Tuning an antibody Fv against a TfoX C-terminal domain-containing protein

A histidine near the end of a helix is the landmark of this site on the target, a TfoX C-terminal domain-containing protein. It sits beside a leucine and close to a loop proline, forming a partly hydrophobic patch with polar and charged residues around it. Every structure and binding effect described here comes from computation, and none has been measured.

Target sequence: MNSKRKLPTLSKRRKTLLNSPKNSGTEKFLSELSDLPNVGKVLERNLRQAGIETPEQLKRAGAKEAFLRIRLHADPDACLHMLYGIQGAIDGVPDKLLPDDIRQQLKAFYKTL

Starting Fv: VH: QVQLVQSGAEVKKPGASVKVSCKASGYNFTDYNINWMRQAPGQGLEWMGWINAFSGKTTYADKFQGRVTFTLDTSISTAYMELSRLRSDDTAVYYCARYSLDRQVLFEYIEIWGQGTLVTVSS VL: DVVMTQSPLSLPVTLGQPASISCRSSQSLLFFGGIHVLHWYLQKPGQSPQLLIYLASNRASGVPDRFSGSGSGTDFTLKISRVEAEDVGVYYCMQGLHFPRTFGQGTKLEIK

The predicted pose of the binder on its target:
């Protein structure tokens, strides 16, 4: 993503999403949910309907709480794959690269629902 | 001025179907679920389910599963509830409602109600 | 289904006096972060329900401060510090944590 150029297809307001000078020597600053791995249109909408609008809010909630909020407010049928996607978004990795112990913990949690 | 305006009262025979409309205004229709409730005369409120206005996915209370259908026409910001195989005990006022979100605690609650639609089922 | 039990079901009150309505749920309404998913509505004669209190203790916009909500887990209370004539109607509690969402039976508040 070229942060210096406006993308013609982006409908979202450019917020103070990326601060180029401040971020040049550090981790990428991600200010939109859609900037996170695994977060496509469906997951972003589900998170927003669940009241989670920013990556910071998502990290603060954690994957389990965020997933339950989605089931309560947006999609009661949300599946385990979505829970993996949320955890990956928080950890900054594709869901297929989540450590096995994390996947096992999330699967055990999911089975209690 | 968020509003939900429902269709007018209906009188039906047992075995028929009824379809109640709920027209939304003052907000982006696809951003919120539409909930449906009913209230029999002199009785309490009963949640029937919701439809997600973005995805079109429905959630029905088990009691109504198989008899109720929620649909949308997003081009006119309208939700519909259809109840089939009507019985006399389906006589009730039917409400649509939309939630609001408390952004501090990140949780929704039903706040905005339509005016209600009386459906009378009698032989 | 989560059963919501209100008491009393009929509540005659003298104008200017306090009123208190109890709501008990058959399951906990506690969610992450100390959130209690219990709401209170007033249905005035001939009207749609209107929200009074959401998430146990938060007053909805435009609701006078004589209304307050409290409680936790399974036991919740709505209080009116000084009842006014416009408070007449049926009060419902509703839980929003479990499917299906369920309401209490209602408490009819009347001026005696």
């Amino acid at each position: 993503m070229n942060s210096k150029r406006k993308l013609p297809t982006l409908s979202k307001r450019r917020k103070t999403l990326l601060n180029s000078p401040k971020n040049s020597g550090t981790e990428k600053f991600l200010s939109e949910l859609s900037d996170l791995p695994n977060v496509g249109k469906v997951l972003e909408r589900n998170l927003r309907q669940a009241g989670i609008e920013t990556p910071e809010q998502l990290k603060r909630a954690g994957a389990k709480e965020a997933f339950l909020r989605i089931r309560l407010h947006a999609d009661p049928d949300a599946c385990l794959h979505m829970l993996y996607g949320i955890q990956g978004a928080i950890d900054g990795v594709p869901d297929k690269l989540l450590p096995d112990d994390i996947r096992q913990q999330l699967k055990a949690f999911y089975k209690t629902l | 001025q968020v509003q939900l305006v429902q269709s007018g009262a209906e009188v039906k025979k047992p075995g028929a179907s009824v379809k109640v409309s709920c027209k939304a205004s003052g907000y982006n229709f696809t951003d919120y679920n539409i909930n449906w409730m009913r209230q029999a005369p002199g009785q309490g409120l009963e949640w029937m389910g919701w439809i997600n206005a973005f995805s079109g996915k429905t959630t029905y209370a088990d009691k109504f599963q198989g008899r109720v259908t929620f649909t949308l026409d997003t081009s006119i910001s309208t939700a519909y509830m259809e109840l089939s195989r009507l019985r006399s005990d389906d006589t009730a006022v039917y409400y649509c409602a939309r939630y609001s979100l408390d952004r501090q605690v990140l949780f929704e609650y039903i706040e905005i109600w339509g005016q209600g639609t009386l459906v009378t089922v009698s032989s | 289904d989560v059963v919501m039990t209100q008491s009393p079901l009929s509540l005659p009150v003298t104008l200017g006096q306090p009123a208190s309505i109890s709501c008990r749920s058959s399951q906990s309404l506690l969610f992450f972060g100390g959130i209690h998913v219990l709401h209170w509505y007033l249905q005035k004669p001939g009207q749609s329900p209107q929200l009074l209190i959401y998430l146990a203790s938060n007053r909805a916009s435009g609701v006078p401060d004589r209304f307050s909500g409290s409680g936790s887990g399974t036991d919740f209370t709505l209080k009116i510090s000084r009842v006014e004539a416009e408070d007449v109607g049926v009060y419902y509690c509703m839980q929003g944590l479990h499917f299906p969402r369920t309401f209490g039976q209602g408490t009819k508040l009347e001026i005696k």

HC and LC mark the binder's heavy and light chains, and residues without either label belong to the target. Numbering runs sequentially along each chain rather than following an antibody scheme. In the starting model, HC Trp50 and HC Phe107 lie against Leu72 and His73, CDR-L1 covers the same helix around Glu65 and Leu68, and salt bridges reach Arg45, Glu53 and Asp75.

1. HC L106P changes a CDR-H3 leucine that rests against Gly51 and hydrogen bonds to Arg69 through its backbone. The substitution is predicted to be tolerated, with no real gain, so the starting design stays. Proline keeps both contacts, although the HC Arg103 salt bridge to Glu53 and the HC Val105 backbone bond to Arg69 disappear. Either those interactions contribute little, or a stiffer loop offsets their loss.

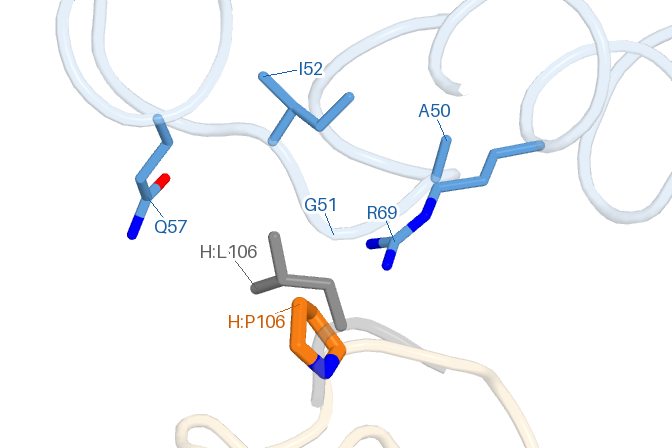
HC L106P beside Gly51, Gln57 and Arg69, with the old side chain in gray, the new one in orange and target residues in blue. Dashes in these pictures mark polar contacts in a single prediction; the description keeps to bonds found in a majority of the models.

2. HC V105I enlarges a residue whose only contact is a backbone hydrogen bond to Arg69. The variant ranks level with the starting design and is not kept. Isoleucine makes the same bond and adds no contact, probably because the side chain here does not reach the target.

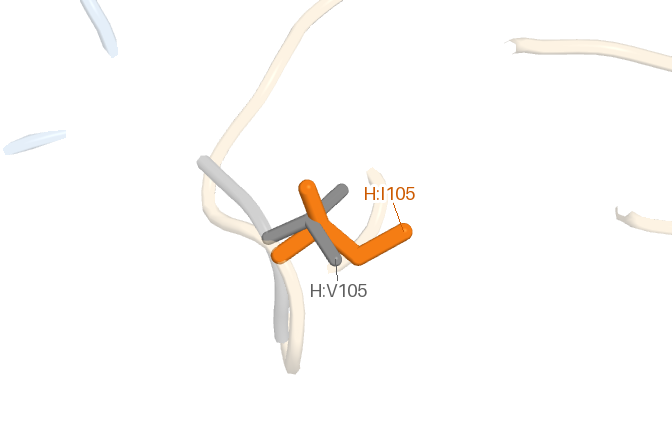
HC V105I, with no target residue near enough to be drawn.

3. This round pairs HC N52L with LC F32H. The CDR-H2 asparagine hydrogen bonds to Gln49 and the Ala74 backbone, while the CDR-L1 phenylalanine lies across Glu65 and Leu68. The pair underperforms badly in silico and is dropped. No reliable binding pose emerges, so there are no new contacts to inspect. Leucine cannot reproduce the amide's hydrogen bonds, and histidine is more polar than phenylalanine, so either change could be responsible.

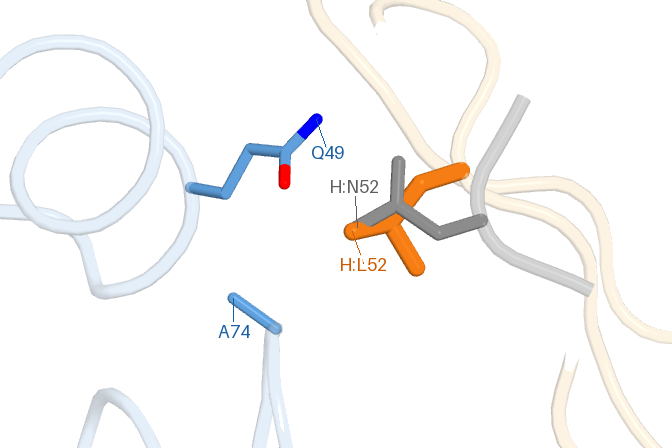
HC N52L with target Gln49 and Ala74.

4. HC W50N replaces a CDR-H2 tryptophan spanning Leu72, His73 and Pro76, and LC L97K replaces a CDR-L3 leucine touching Leu72. Together they are predicted to weaken binding severely, and neither is kept. The model again cannot place the Fv with confidence. Removing a broad ring while bringing a charge next to Leu72 plausibly spoils the hydrophobic fit, though the two effects cannot be separated.

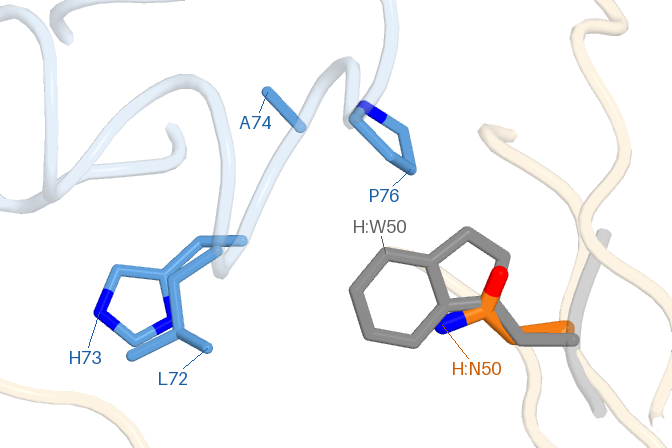
HC W50N with target Leu72, His73, Ala74 and Pro76.

5. HC L106Q returns to the leucine that contacts Gly51 and, through its backbone, Arg69. The variant outperforms the starting design in silico and becomes the best design so far. Glutamine preserves those contacts and adds a hydrogen bond to the Gly51 backbone. Glycine leaves its main chain accessible, and an amide can use that polar surface as neither leucine nor proline can, which may explain the gain.

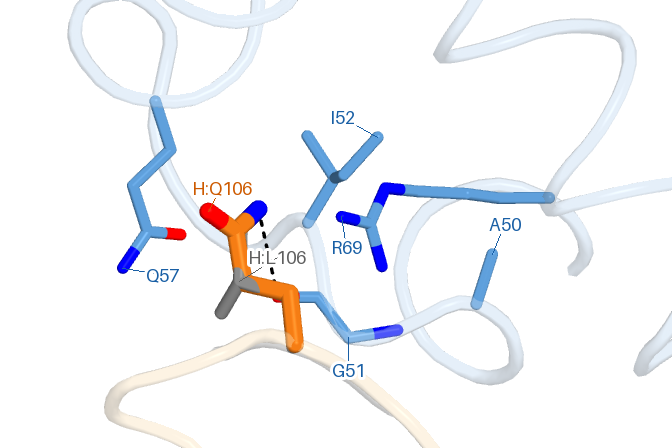
HC L106Q near target Gly51, Gln57 and Arg69.

6. LC F32L and LC R101N alter the phenylalanine over Glu65 and Leu68 and a CDR-L3 arginine that hydrogen bonds to the Leu72 backbone. The modelled interface deteriorates sharply, and both are discarded. LC Leu32 still touches the same residues, but LC Asn101 makes no lasting contact. LC Phe99 also loses Leu72 and Pro76, while HC Trp50 picks up Ala74. Disturbed CDR-L3 packing is a reasonable explanation, although losing the aromatic ring in CDR-L1 may matter too.

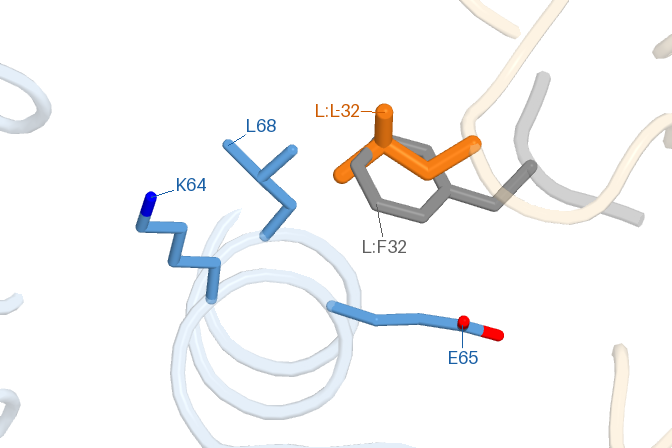
LC F32L with target Lys64, Glu65 and Leu68.

7. HC N33P and HC E108N both change partners of His73. The CDR-H1 asparagine hydrogen bonds to its backbone, and the CDR-H3 glutamate both bonds to the histidine and leans on it. The combination is predicted to be advantageous and is carried forward. HC Pro33 only grazes His73, whereas HC Asn108 keeps the glutamate's interactions and adds a hydrogen bond to the Gln49 backbone. Nearby, the HC Thr30 backbone bonds to Gln49, HC Trp50 reaches Ala74 and HC Tyr99 meets His73. In exchange, HC Val105 loses its bond to Arg69, HC Gln106 its packing against Gly51, and LC Phe31 its contact with Leu72. The heavy chain seems to settle more closely around Gln49 and His73, but the credit belongs to the pair.

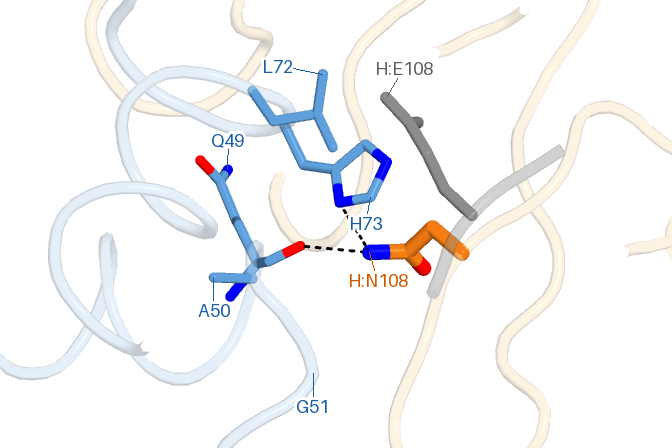
HC E108N near target Gln49, Leu72 and His73.

8. HC Y99F removes the hydroxyl from the CDR-H3 tyrosine now touching His73, and LC G33N adds a side chain at a CDR-L1 position with no stable target contact. This variant ranks higher and takes over as the best design so far. HC Phe99 stays against His73, and LC Asn33 nestles against Glu65 and hydrogen bonds to it. LC Phe31 regains Leu72, and LC Phe32 extends to Lys64. Fuller engagement of the helix by CDR-L1 is a likely reason, though a benefit from dropping the hydroxyl cannot be excluded.

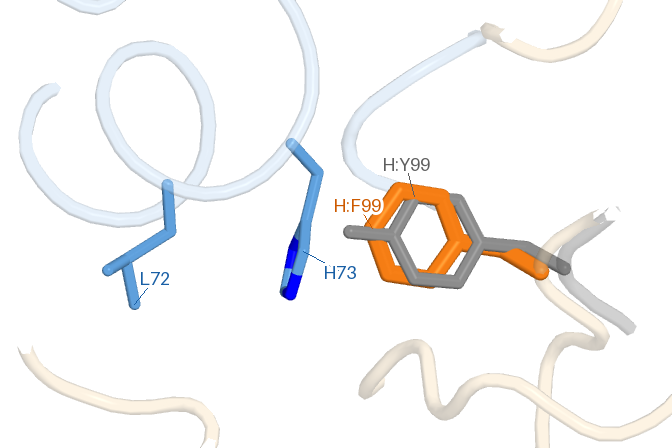
HC Y99F with target Leu72 and His73.

9. HC N108Y swaps out the asparagine that sits against His73 and hydrogen bonds to both it and the Gln49 backbone. The substitution is predicted to be highly damaging, so asparagine stays. Tyrosine touches Gln49, Ala50 and His73 and bonds to the Arg48 backbone, but the original hydrogen bonds are gone. This single change suggests that a compact polar group bonding to His73 suits the spot better than a bulky ring.

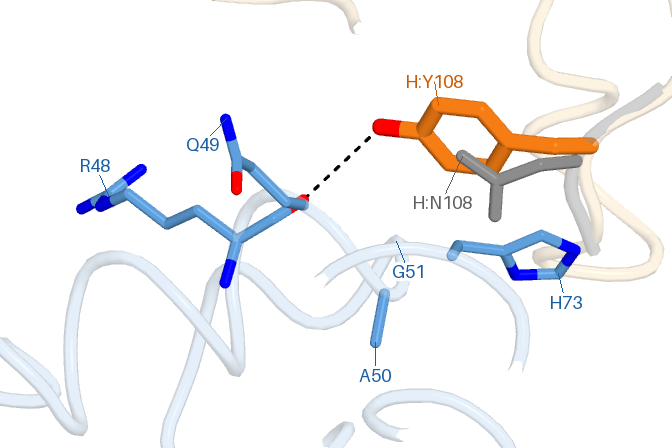
HC N108Y near target Arg48, Gln49, Ala50 and His73.

10. HC Q106L comes with HC F107H. At this stage the glutamine lies against Gln57 and keeps its backbone bond to Arg69, while the phenylalanine covers Arg69, Leu72 and His73. The pair ranks far lower than the best design so far and is rejected. HC Leu106 retains the backbone bond and touches Gly51, Gln57 and Arg69. HC His107 contacts only His73, albeit with a hydrogen bond. HC Phe99 also leaves His73, and HC Lys57 loses its contact and salt bridge with Asp77. Reduced cover of the helix probably hurts, but leucine already trails glutamine in round 5, so both changes may contribute.

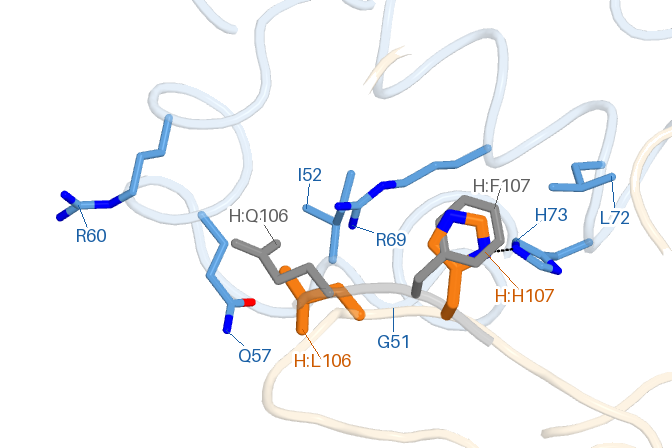
HC Q106L and HC F107H with target Gly51, Gln57, Arg69, Leu72 and His73.

11. HC Y32Q replaces a CDR-H1 tyrosine that just brushes Gln49. Predicted binding is essentially unchanged, and tyrosine is retained. Glutamine makes only glancing contact with Arg48 and Gln49, so the position appears too peripheral for this exchange to matter.

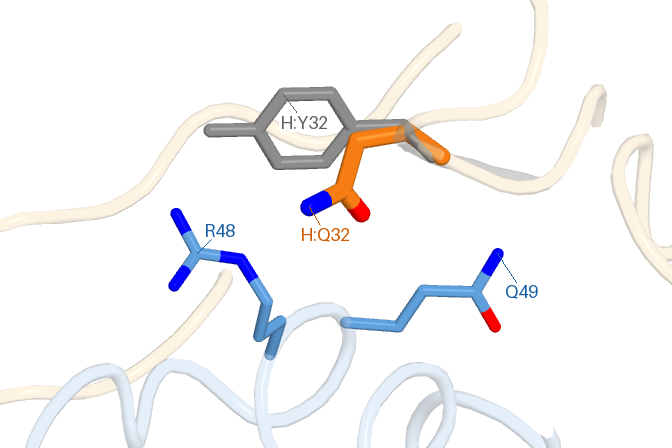
HC Y32Q with target Arg48 and Gln49.

12. HC L101F puts a ring in place of a CDR-H3 leucine resting on Gly51. The modelled interface neither improves nor deteriorates appreciably, and leucine stays. Phenylalanine touches the same glycine, while HC Gln106 loses contact with Gln57. There seems to be room for extra bulk here, but no additional partner for it.

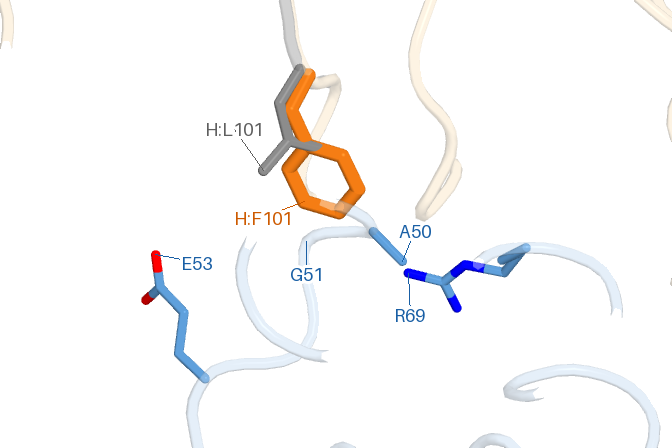
HC L101F near target Gly51, Glu53 and Arg69.

13. HC F107L and HC N108T change the phenylalanine over Arg69, Leu72 and His73 and the asparagine linking His73 to the Gln49 backbone. The variant underperforms by a wide margin in silico and is set aside. HC Leu107 reaches only His73, and HC Thr108 keeps the His73 interactions but misses Gln49. HC Gln106 shifts against Gly51 and Arg69, trading its backbone bond to Arg69 for a side-chain one. HC Phe99 loses His73, and LC Phe32 loses Lys64. Both replacements may be too short to bridge the histidine and its neighbours, although their separate costs are unknown.

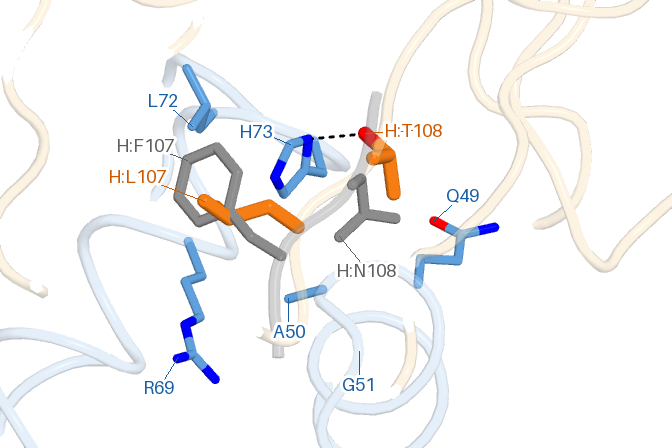
HC F107L and HC N108T with target Gln49, Arg69, Leu72 and His73.

14. HC N108M changes the same asparagine between Gln49 and His73, while LC F31R replaces a phenylalanine lying along Glu65, Leu68, Arg69 and Leu72. The combination is predicted to weaken binding greatly and is not adopted. Methionine touches Gln49 and His73 without hydrogen bonding. Arginine forms a salt bridge with Glu65 and still meets Leu68, but gives up Leu72 and brings its positive charge close to Arg69. Lost bonds, lost packing and repulsion together could easily outweigh the new salt bridge.

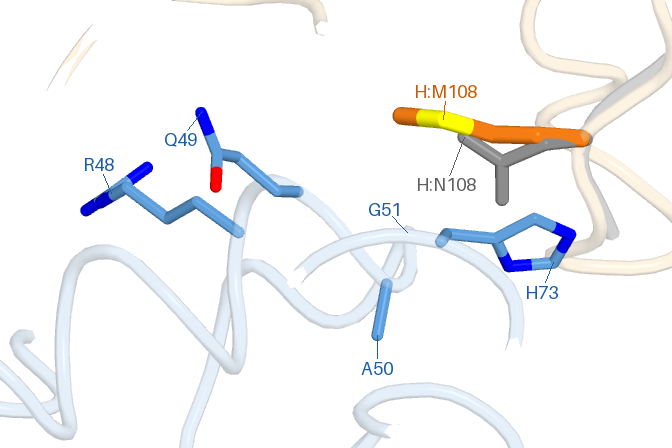
HC N108M near target Gln49, Ala50 and His73.

15. LC R101F replaces the arginine that hydrogen bonds to the Leu72 backbone. It ranks about even with the best design so far, which keeps its arginine. Phenylalanine lies directly against Leu72, while LC Phe31 and LC Leu97 lose touch with that residue. One contact apparently substitutes for others. Read alongside round 6, this hints that reaching Leu72 matters more than the particular hydrogen bond.

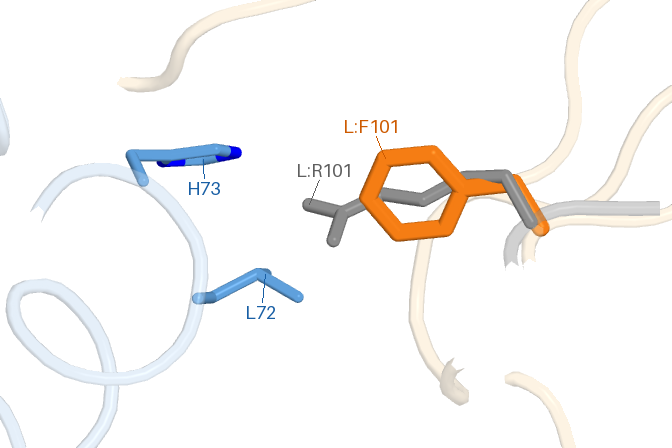
LC R101F with target Leu72 and His73.

The best design overall is the one from round 8, carrying HC N33P, HC Y99F, HC L106Q, HC E108N and LC G33N. It ranks far higher than the starting Fv, and its interface is predicted with confidence.

Final Fv: VH: QVQLVQSGAEVKKPGASVKVSCKASGYNFTDYPINWMRQAPGQGLEWMGWINAFSGKTTYADKFQGRVTFTLDTSISTAYMELSRLRSDDTAVYYCARFSLDRQVQFNYIEIWGQGTLVTVSS VL: DVVMTQSPLSLPVTLGQPASISCRSSQSLLFFNGIHVLHWYLQKPGQSPQLLIYLASNRASGVPDRFSGSGSGTDFTLKISRVEAEDVGVYYCMQGLHFPRTFGQGTKLEIK

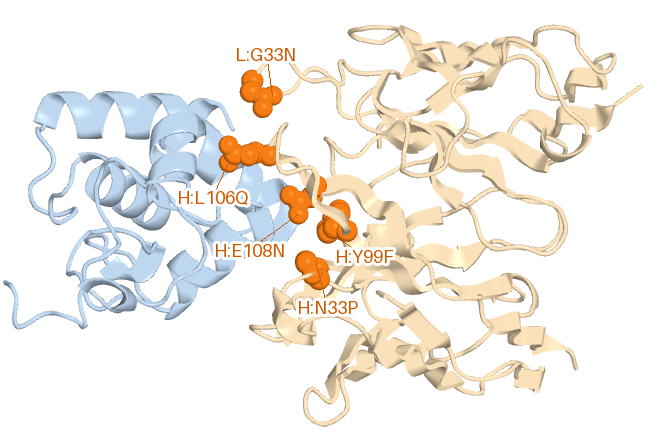
The final complex, with the target in pale blue, the binder in pale orange and the side chains that differ from the start as orange spheres.

For this target, the predictions favor aromatic and hydrophobic cover over Leu72, His73 and Pro76, supplied by HC Trp50, HC Phe99, HC Phe107, LC Leu97 and LC Phe99. LC Phe31 and LC Phe32 continue that cover along the helix. Most of the evidence for these residues comes from paired substitutions, so it supports the group more firmly than any one member.

Around that core, the models favor neutral amides: HC Asn108 between His73 and Gln49, HC Asn52 between Gln49 and Ala74, and LC Asn33 at Glu65. Glutamine is also preferred at HC position 106, although its initial bond to Gly51 is absent from the final model. Complementary charges line the rim, with HC Asp31 at Arg45, HC Lys57 at Asp75 and Asp77, and HC Arg103 at Glu53.

HC positions 32, 101 and 105 show some latitude, as does LC position 101 when its side chain still reaches Leu72. The predictions argue against shrinking the core aromatics or making them polar or charged, placing a positive charge beside Arg69, and putting anything at HC position 108 that cannot hydrogen bond to both His73 and the Gln49 backbone.